The target is adenine phosphoribosyltransferase from Coccinellidae.

Target sequence: MDIKDSKNDKLETLKQKVQLLEDNLEYFPDFPKEGILYSEMFKILRTPELFSMLLDLMVDTAKEFDPKPDVIVGIDSKGFLFGPLIALELKLPFVPIRKRGKLPGKVISASYELEYGTDTMEMQEGSIQEGQNAVLVDDCLATGGTLECASELVKAMGGNLLGCLVVTEKYELDGYKKLNCIVKSIMKVK

Starting minibinder sequence: QLSESMLNVIMSIILFGYDAEKLKEFKEANKGDPEAQKLIDAVLDAPDEDYEEAGQKLFDYVLENQ

Structure prediction before any mutation:
């Protein structure tokens, strides 16, 4: 097998892995509200072989950011399922973004609008150093409000936001357009 | 120059998400290849939903011509 056939086989293998993960997503209509089709990945997480496959894809995708990441930043709460594992594999620090009141010490805060009300997220001052290359990690990109708010926090800390890495992207909502950074998603969903 | 690292980036674009800055870097690095210019531009100019197919065409070209 020559090098060209090996690369074509790699692309096809990646396509098959993504398809297998997509086949194991579960969908719940009208959750949390009427009219929402909620995609859930916990069946994947309960299946160690699929969980390992998903994590390997996320780690390999994180390696493709350029310049290389210096820090992995995970968003409360489902970003904590993936962010620390990616950071550990890459031998990088992990930094959480948490909802208001969950972090001790001095914090930087940013807020974003919800359908009804606002939500606030925080980072500890000094947890990212000036000029560090950061990748944001979360489970899902929908409209982009959460990730946009998180990106503001990273930039307020002096970090260089390389991009966002999510498990699923609701591609019809065009949430990536709200973000001024690269978005990588392992699976595109409706 | 068409390269193996370029193939890895194109695979990531096809499957995991658009990266206009890397595509522009590849375009600059391959000024002497009009077909590469055309194929990279097709990805850069594609509608959001259609760039994966244009990416596949670029992948195939780079695979065959590196």
């Amino acid at each position: 097998m020559d090098i060209k056939d090996s690369k074509n086989d790699k692309l096809e293998t990646l396509k098959q892995k993504v398809q297998l993960l997509e086949d194991n997503l579960e969908y719940f209509p009208d959750f949390p509200k009427e009219g929402i089709l909620y995609s859930e990945m916990f069946k994947i997480l309960r299946t160690p072989e699929l969980f390992s496959m998903l994590l390997d894809l996320m780690v390999d995708t994180a390696k493709e950011f350029d310049p290389k990441p210096d820090v992995i930043v995970g968003i409360d709460s489902k970003g904590f399922l993936f962010g620390p594992l990616i950071a550990l594999e890459l031998k990088l620090p992990f930094v959480p973004i948490r909802k208001r009141g969950k972090l001790p010490g001095k914090v930087i805060s940013a807020s974003y609008e919800l359908e009804y009300g606002t939500d606030t997220m925080e980072m500890q001052e000094g947890s990212i150093q000036e000029g560090q290359n950061a990748v944001l990690v979360d489970d899902c990109l929908a409209t982009g409000g959460t990730l946009e708010c998180a990106s503001e926090l990273v930039k307020a800390m002096g970090g260089n936001l390389l991009g966002c890495l999510v498990v699923t992207e609701k591609y019809e909502l065009d949430g990536y357009k709200k973000l001024n950074c690269i978005v990588k998603s392992i699976m595109k969903v409706k | 120059q068409l390269s193996e690292s370029m193939l890895n980036v194109i695979m990531s674009i096809i499957l995991f998400g658009y990266d206009a800055e890397k595509l522009k870097e590849f375009k600059e690095a391959n000024k002497g290849d009009p077909e590469a210019q055309k194929l990279i531009d097709a990805v850069l100019d594609a509608p959001d939903e259609d760039y994966e197919e244009a990416g596949q065409k670029l992948f195939d070209y780079v695979l065959e011509n590196q």

Structures and binding changes alike are computed rather than measured, with each outcome reflecting how a prediction model rates that variant's interface.

The first round makes Glu49→Lys in the binder's fourth helix, and the design ranks better than the start. The glutamate has no stable partner, whereas the lysine forms a salt bridge with target Asp174, lies against Tyr171 and Tyr176, and hydrogen-bonds to the Tyr171 backbone. A positive charge probably suits the neighbourhood of that aspartate. This design becomes the template, the running best on which further mutations are made.

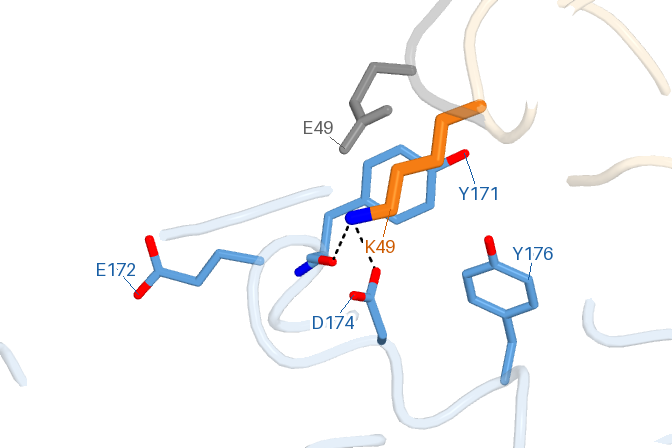
Glu49→Lys, with the old side chain in gray, the new one in orange, and target Tyr171, Glu172, Asp174 and Tyr176 in blue. The close-ups each come from a single predicted structure, whose polar contacts are dashed; only those that persist from model to model count as bonds in the text.

Next comes Met11→Ile in the first helix, and the modelled interaction gets weaker. Methionine reaches across target Lys10, Leu11 and Leu14, while the shorter, branched isoleucine touches only Lys10 and Leu11. In this template, giving up the hydrophobic contact with Leu14 is the likely cost. Met11 stays.

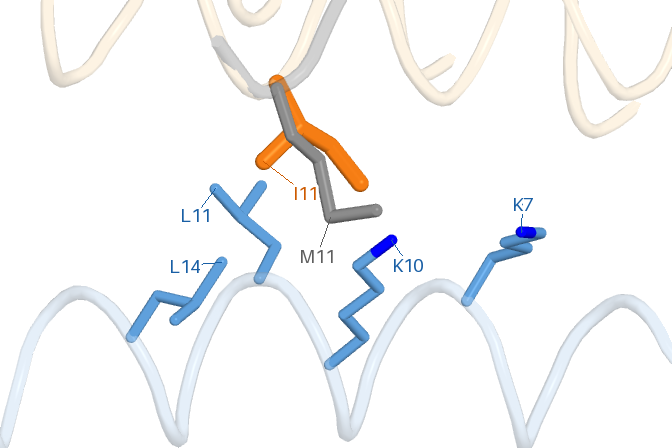
Met11→Ile beside target Lys7, Lys10, Leu11 and Leu14.

Round three pairs Glu4→Asp in the first helix with Lys22→Arg in the second, and the result is expected to be a stronger binder. Asp4 rests against target Lys7, where the template's glutamate has no lasting contact. Arg22 exchanges the lysine's salt bridge with target Asp66 for packing against that residue and a hydrogen bond to the backbone of target Glu64. Either mutation could be responsible, and both enter the template.

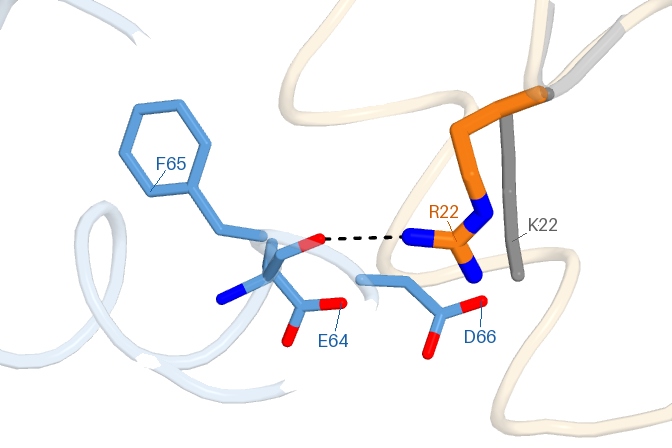
Lys22→Arg near target Glu64, Phe65 and Asp66.

With Asp48→Tyr in the fourth helix, the design ranks far worse. The aspartate hydrogen-bonds to target Tyr176 and pairs with Lys177. The tyrosine instead hydrogen-bonds to target Glu169 and sits among Glu169, Tyr171 and Tyr176. Meanwhile binder Lys49 loses its salt bridge, its hydrogen bond and its contact with target Tyr176, so in this pose the ring seems to gain its place at its neighbour's expense. The template is unchanged.

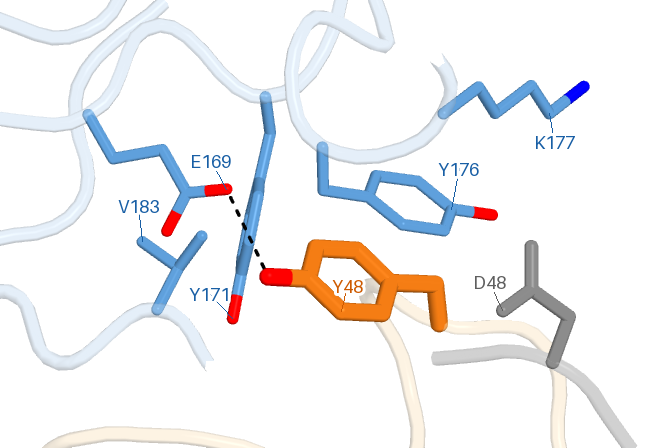
Asp48→Tyr among target Glu169, Tyr171, Tyr176 and Lys177.

Asn8→Asp, in the binder's first helix, weakens the modelled interaction. A hydrogen bond to target Lys10 gives way to salt bridges with Lys7 and Lys10, while binder Asp4 and Met11 pick up contacts with target Ile3 and Lys7, respectively. All of that looks favorable, so the contacts do not explain the result. The template keeps its asparagine.

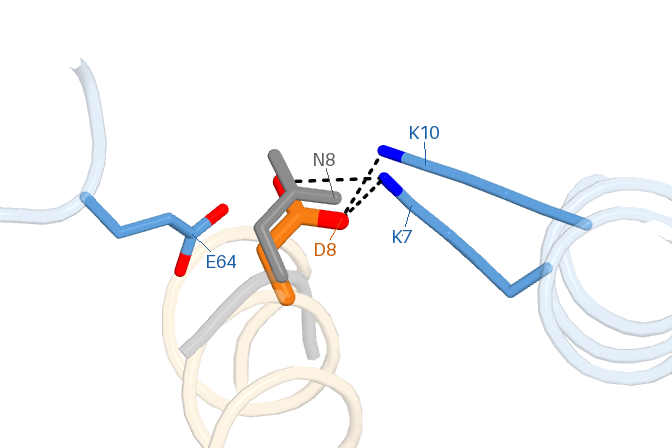
Binder Asn8→Asp with target Lys7, Lys10 and Glu64.

Round six tries Leu15→Val further along the same helix, and this is expected to be a much weaker binder. Leucine covers target Leu11, Leu14 and Lys15, whereas valine meets Leu14 and Val18. Binder Ile14, Phe16 and Tyr18 gain some packing, but hydrogen bonds disappear from binder Asn8 to target Lys10, from Ser12 to target Lys184, and between the backbones of Phe16 and target Ser185. With these neighbours, settling around the smaller side chain apparently costs more than it returns. Leu15 is retained.

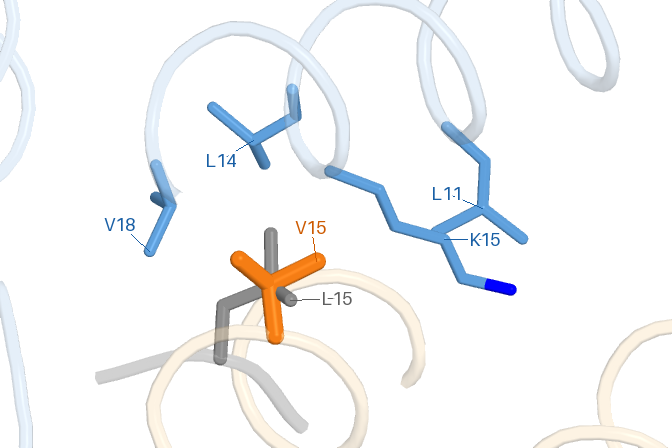
Leu15→Val against target Leu11, Leu14, Lys15 and Val18.

Back at binder position 8, Asn8→Lys ranks far worse than the template. The hydrogen bond to target Lys10 goes, and the lysine forms a salt bridge with target Glu64, while binder Asp4 gains one with target Lys7. Positive charge so near the target's Lys7 and Lys10 may be unwelcome, although the new contacts themselves give no reason for so large a drop. The mutation is set aside.

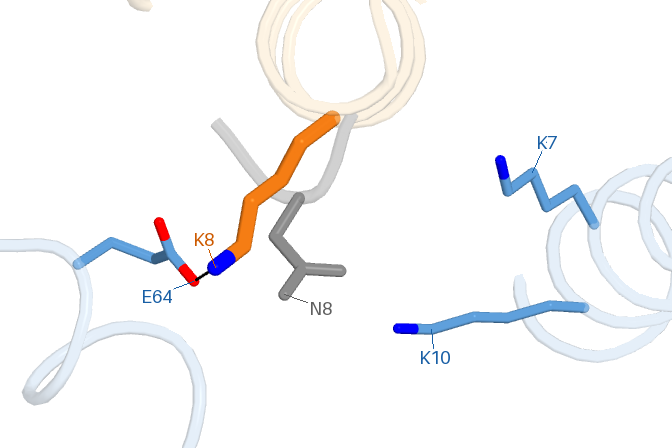
Binder Asn8→Lys with target Lys7, Lys10 and Glu64.

The modelled interaction gets much weaker with Arg22→Tyr in the second helix. Arginine lies along target Asp66 and hydrogen-bonds to the backbone of target Glu64. The variant cannot be placed reliably on the target, so there are no new contacts to compare. Lysine and arginine both find partners on this acidic patch, which suggests that a flexible, positive side chain suits it better than a neutral ring. Arg22 remains.

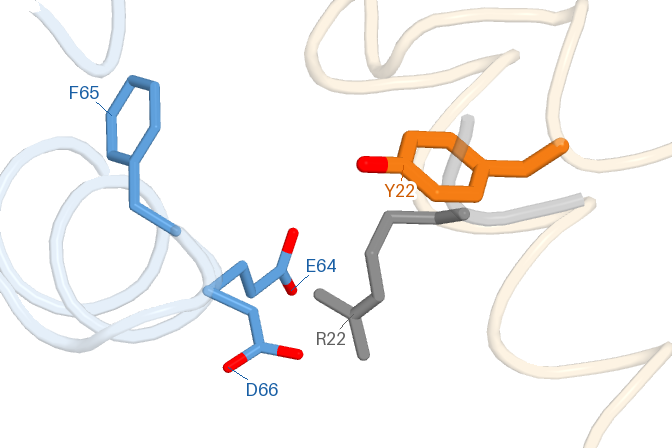
Arg22→Tyr near target Glu64, Phe65 and Asp66.

Round nine combines Asn8→Asp with Ser12→Asn, a helical turn apart, and the design ranks about the same as the template. Asp8 again pairs with target Lys7 and Lys10. Asn12 keeps the serine's hydrogen bond to target Lys184, adds one to Thr61 and touches target Glu64, while binder Leu63 leaves target Lys7 and Asn8. Since Asp8 alone ranks worse, Asn12 appears to compensate, perhaps through the longer reach of its amide. The template stays as it is.

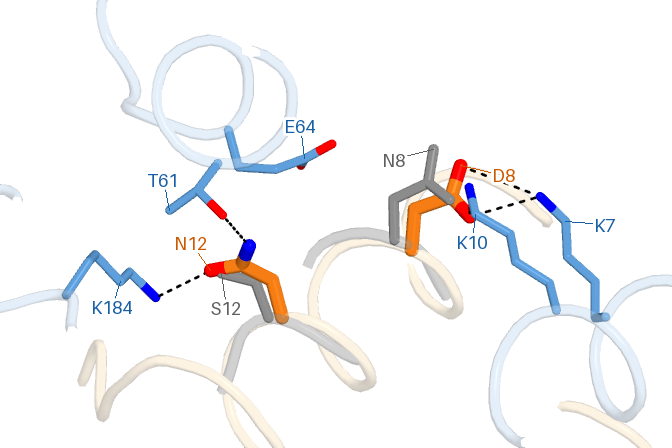
Ser12→Asn and Asn8→Asp with target Lys7, Lys10, Thr61, Glu64 and Lys184.

Phe16→Gln in the first helix then comes with Asp48→Tyr, Lys49→Leu and Phe59→Glu in the fourth, and the variant is expected to be a far weaker binder. Its position on the target is uncertain. In the template, Phe16 contacts target Val18, Ser185 and Ile186, Phe59 lies on target Asn8 and Leu11, and Asp48 and Lys49 pair with target Lys177 and Asp174. Aromatic packing and charge pairing are removed together, so no single mutation can be blamed, and none is kept.

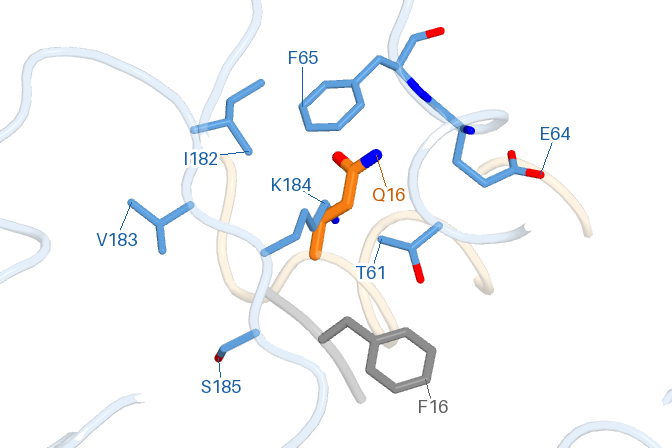
Phe16→Gln, with the variant laid onto the template's pose, near target Thr61, Glu64, Phe65, Lys184 and Ser185.

Asp19→Asn, in the loop after the first helix, ranks far worse. The aspartate sits against target Ile182, and the variant yields no trustworthy arrangement of the complex. Because the side chains are nearly the same size, the lost charge or a change in the loop's shape may matter, but the Ile182 contact does not account for it. Asp19 is kept.

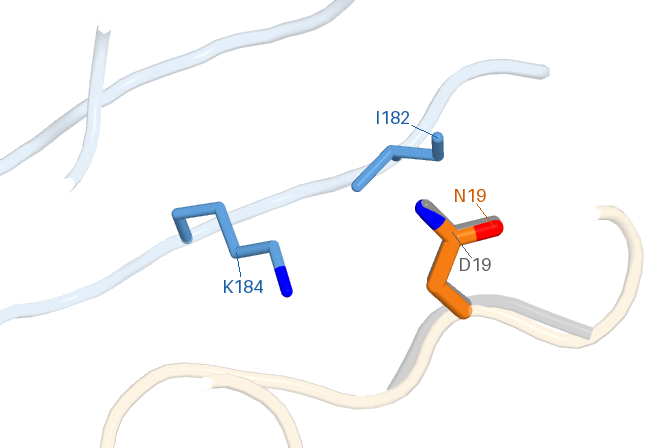
Asp19→Asn beside target Ile182 and Lys184.

In round twelve, Asp48→His and Lys49→Asp together make the modelled interaction weaker. His48 merely leans on target Tyr176 and Asp49 on target Tyr171, without the hydrogen bonds or the salt bridges to Lys177 and Asp174. The old pair complements the target's charges here, and losing that match is a plausible cause. Neither mutation is carried forward.

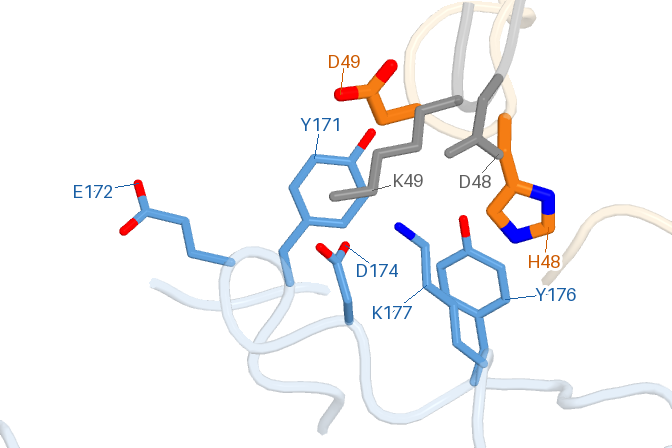
Lys49→Asp and Asp48→His with target Tyr171, Asp174, Tyr176 and Lys177.

Round thirteen brings together Asn8→Asp, Ser12→Asn, Leu15→Val and Asp48→Tyr, and the design ranks better. The binder shifts on the target. Asp8 now pairs with target Lys7 in place of the hydrogen bond to Lys10, and Asn12 bonds to target Glu64 rather than Lys184. Val15 covers target Leu14, Lys15 and Val18, leaving Leu11 to binder Ile14. Tyr48 lies against target Tyr171 and Lys188, having left the aspartate's partners, Tyr176 and Lys177.

Elsewhere, binder Met11 reaches target Lys7 and Tyr18 hydrogen-bonds to target Glu64, while the backbone hydrogen bonds from Phe16 to target Ser185 and from Gly17 to target Lys184 are lost. Asp8, Val15 and Tyr48 each rank worse alone on the same template, so the mutations seem to depend on one another, probably through the shifted pose. All four pass into the template.

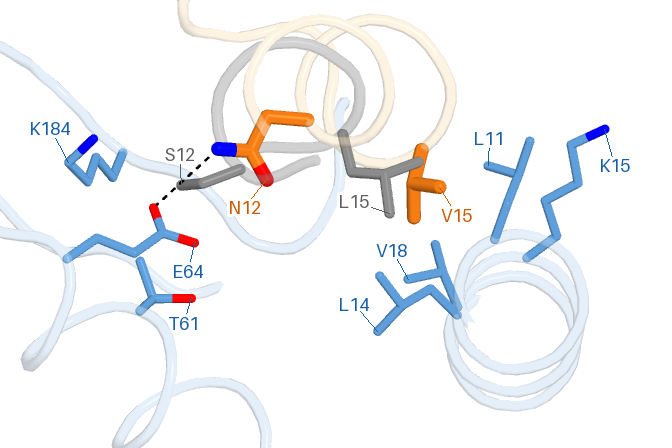
Leu15→Val and Ser12→Asn with target Leu11, Leu14, Lys15, Val18, Glu64 and Lys184.

The next set is Leu7→Ile and Ile14→Lys in the first helix with Tyr48→Asp and Phe59→Leu in the fourth, and the modelled interaction gets much weaker. No dependable pose emerges. In the template, Leu7, Ile14 and Phe59 gather around target Lys7 and Leu11, and Tyr48 holds the patch at target Tyr171 and Lys188. Putting a charge against a leucine and removing aromatic surface could both hurt, but their effects cannot be separated. The whole set is dropped.

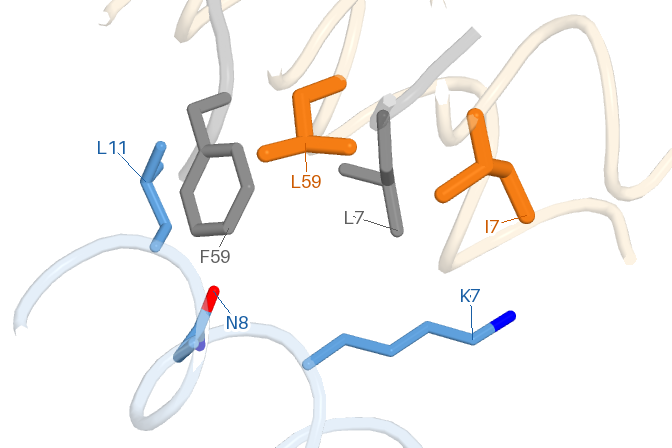
Leu7→Ile and Phe59→Leu near target Lys7, Asn8 and Leu11.

Round fifteen makes Met11→Ile on the current template, and the variant is expected to be a stronger binder. Methionine here touches target Lys7, Lys10 and Leu11, and isoleucine keeps Lys10 and Leu11. Binder Asp4 gains contact with target Ile3, Phe16 with target Leu14, and Phe59 with target Asn8, although Gln56 loses its hydrogen bond to target Lys15. Unlike in round two, the methionine has no Leu14 contact to surrender, which may be why a compact side chain now helps. Ile11 joins the template.

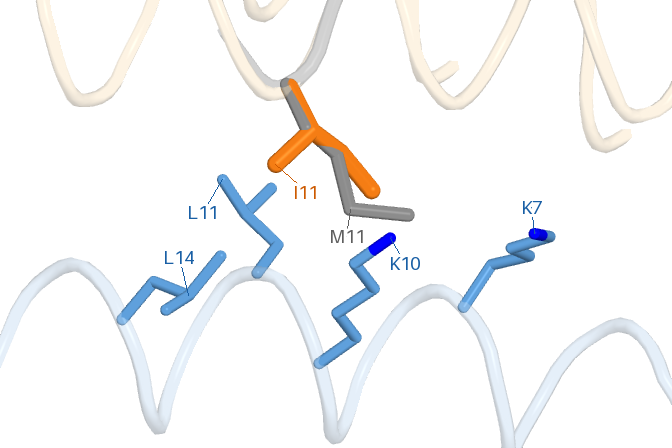
Met11→Ile with target Lys7, Lys10, Leu11 and Leu14.

With Asn12→His in the first helix and Phe59→Met in the fourth, the design ranks worse. Histidine preserves the hydrogen bond to target Glu64 and adds packing there, while methionine holds target Lys7 and Leu11 but misses Asn8. Binder Asp4 trades packing for a salt bridge with target Lys7, which Ile11 now touches, and the binder's own Glu64 loses its salt bridge to target Lys4. The missing phenyl ring may be the cause, though the histidine cannot be excluded. Both are discarded.

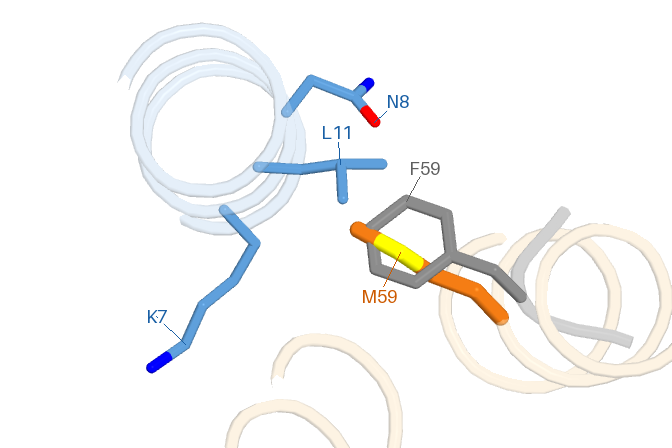
Phe59→Met against target Lys7, Asn8 and Leu11.

Phe59→Glu on its own is expected to give a far weaker binder. The phenylalanine spans target Lys7, Asn8 and Leu11, and with glutamate there the prediction settles on no convincing complex. A carboxylate is presumably a poor substitute for a broad nonpolar face over a leucine, and every variant lacking this ring ranks below its template. Phe59 stays.

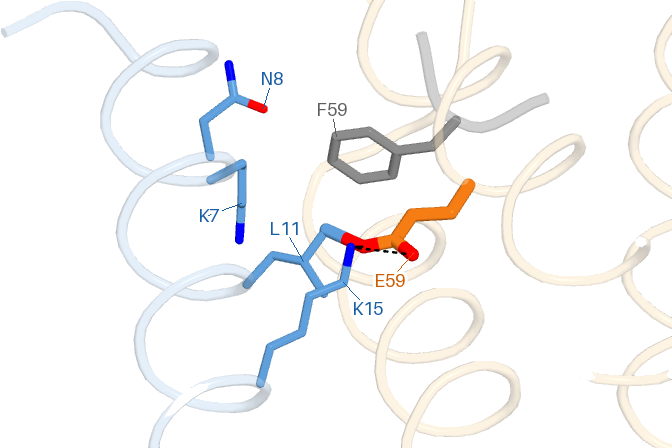
Phe59→Glu with target Lys7, Asn8, Leu11 and Lys15.

Tyr18→Val, in the loop after the first helix, ranks far worse. Tyrosine lies along target Lys184 and Ser185 and hydrogen-bonds to target Glu64, whereas valine only grazes Ile182. Binder Asn12 switches from target Glu64 to Lys184, Val15 loses target Lys15 and Val18, and the earlier backbone hydrogen bonds of Phe16 and Gly17 return. This looks like a slide toward the old pose, suggesting that the tyrosine helps hold the new one. The mutation is not kept.

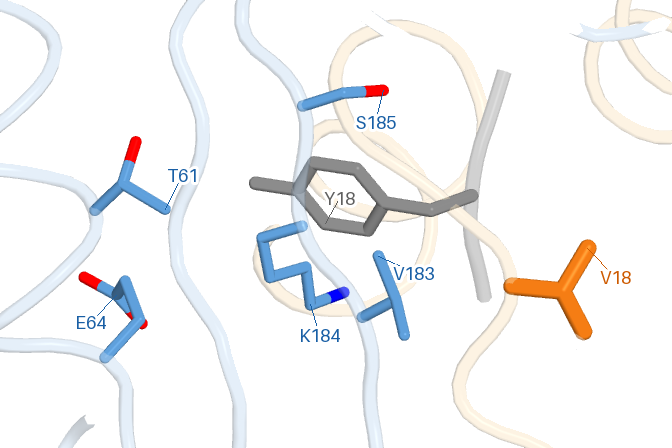
Tyr18→Val near target Thr61, Glu64, Val183, Lys184 and Ser185.

The best design overall is the template from round fifteen, carrying Glu4→Asp, Asn8→Asp, Met11→Ile, Ser12→Asn, Leu15→Val, Lys22→Arg, Asp48→Tyr and Glu49→Lys. It ranks far better than the start, and its interface is predicted with confidence.

Final sequence: QLSDSMLDVIINIIVFGYDAERLKEFKEANKGDPEAQKLIDAVLDAPYKDYEEAGQKLFDYVLENQ

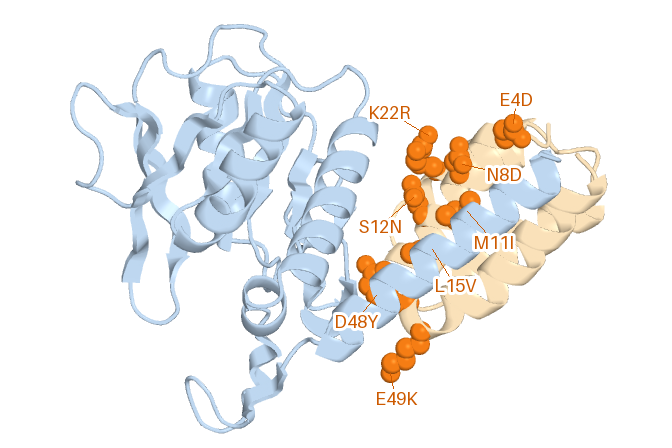
The whole final complex, with the target in pale blue, the binder in pale orange and the side chains that differ from the start as orange spheres.

Against this target, the predictions favor a nonpolar binder face over the helix that carries target Leu11, Leu14 and Val18. Binder Ile11, Ile14, Val15 and Phe16 supply it, with the ring of Phe59 alongside and Leu7 against target Lys7. Around that core they favor acidic side chains facing the target's lysines: binder Asp8 with Lys7 and Lys10, Asp19 with Lys184, Glu52 with Lys15, and the binder's Glu64 with Lys4. Hydrogen-bond donors at binder positions 12 and 18 engage target Glu64, with Tyr18 also providing an aromatic surface, and Tyr48 covers target Tyr171 and Lys188. Arg22 and Lys49 arrive in improving rounds but have no steady contacts in the final interface, so their role there is uncertain.

The predictions disfavor lysine at binder position 8, a small residue in place of Tyr18, a neutral amide at 19, tyrosine at 22 and an acid at 59. The compact Ile11 and Val15, together with Asp8 and Tyr48, are favored only in the combination that includes Asn12 and shifts the pose, so they are best treated as a set when moved to another design.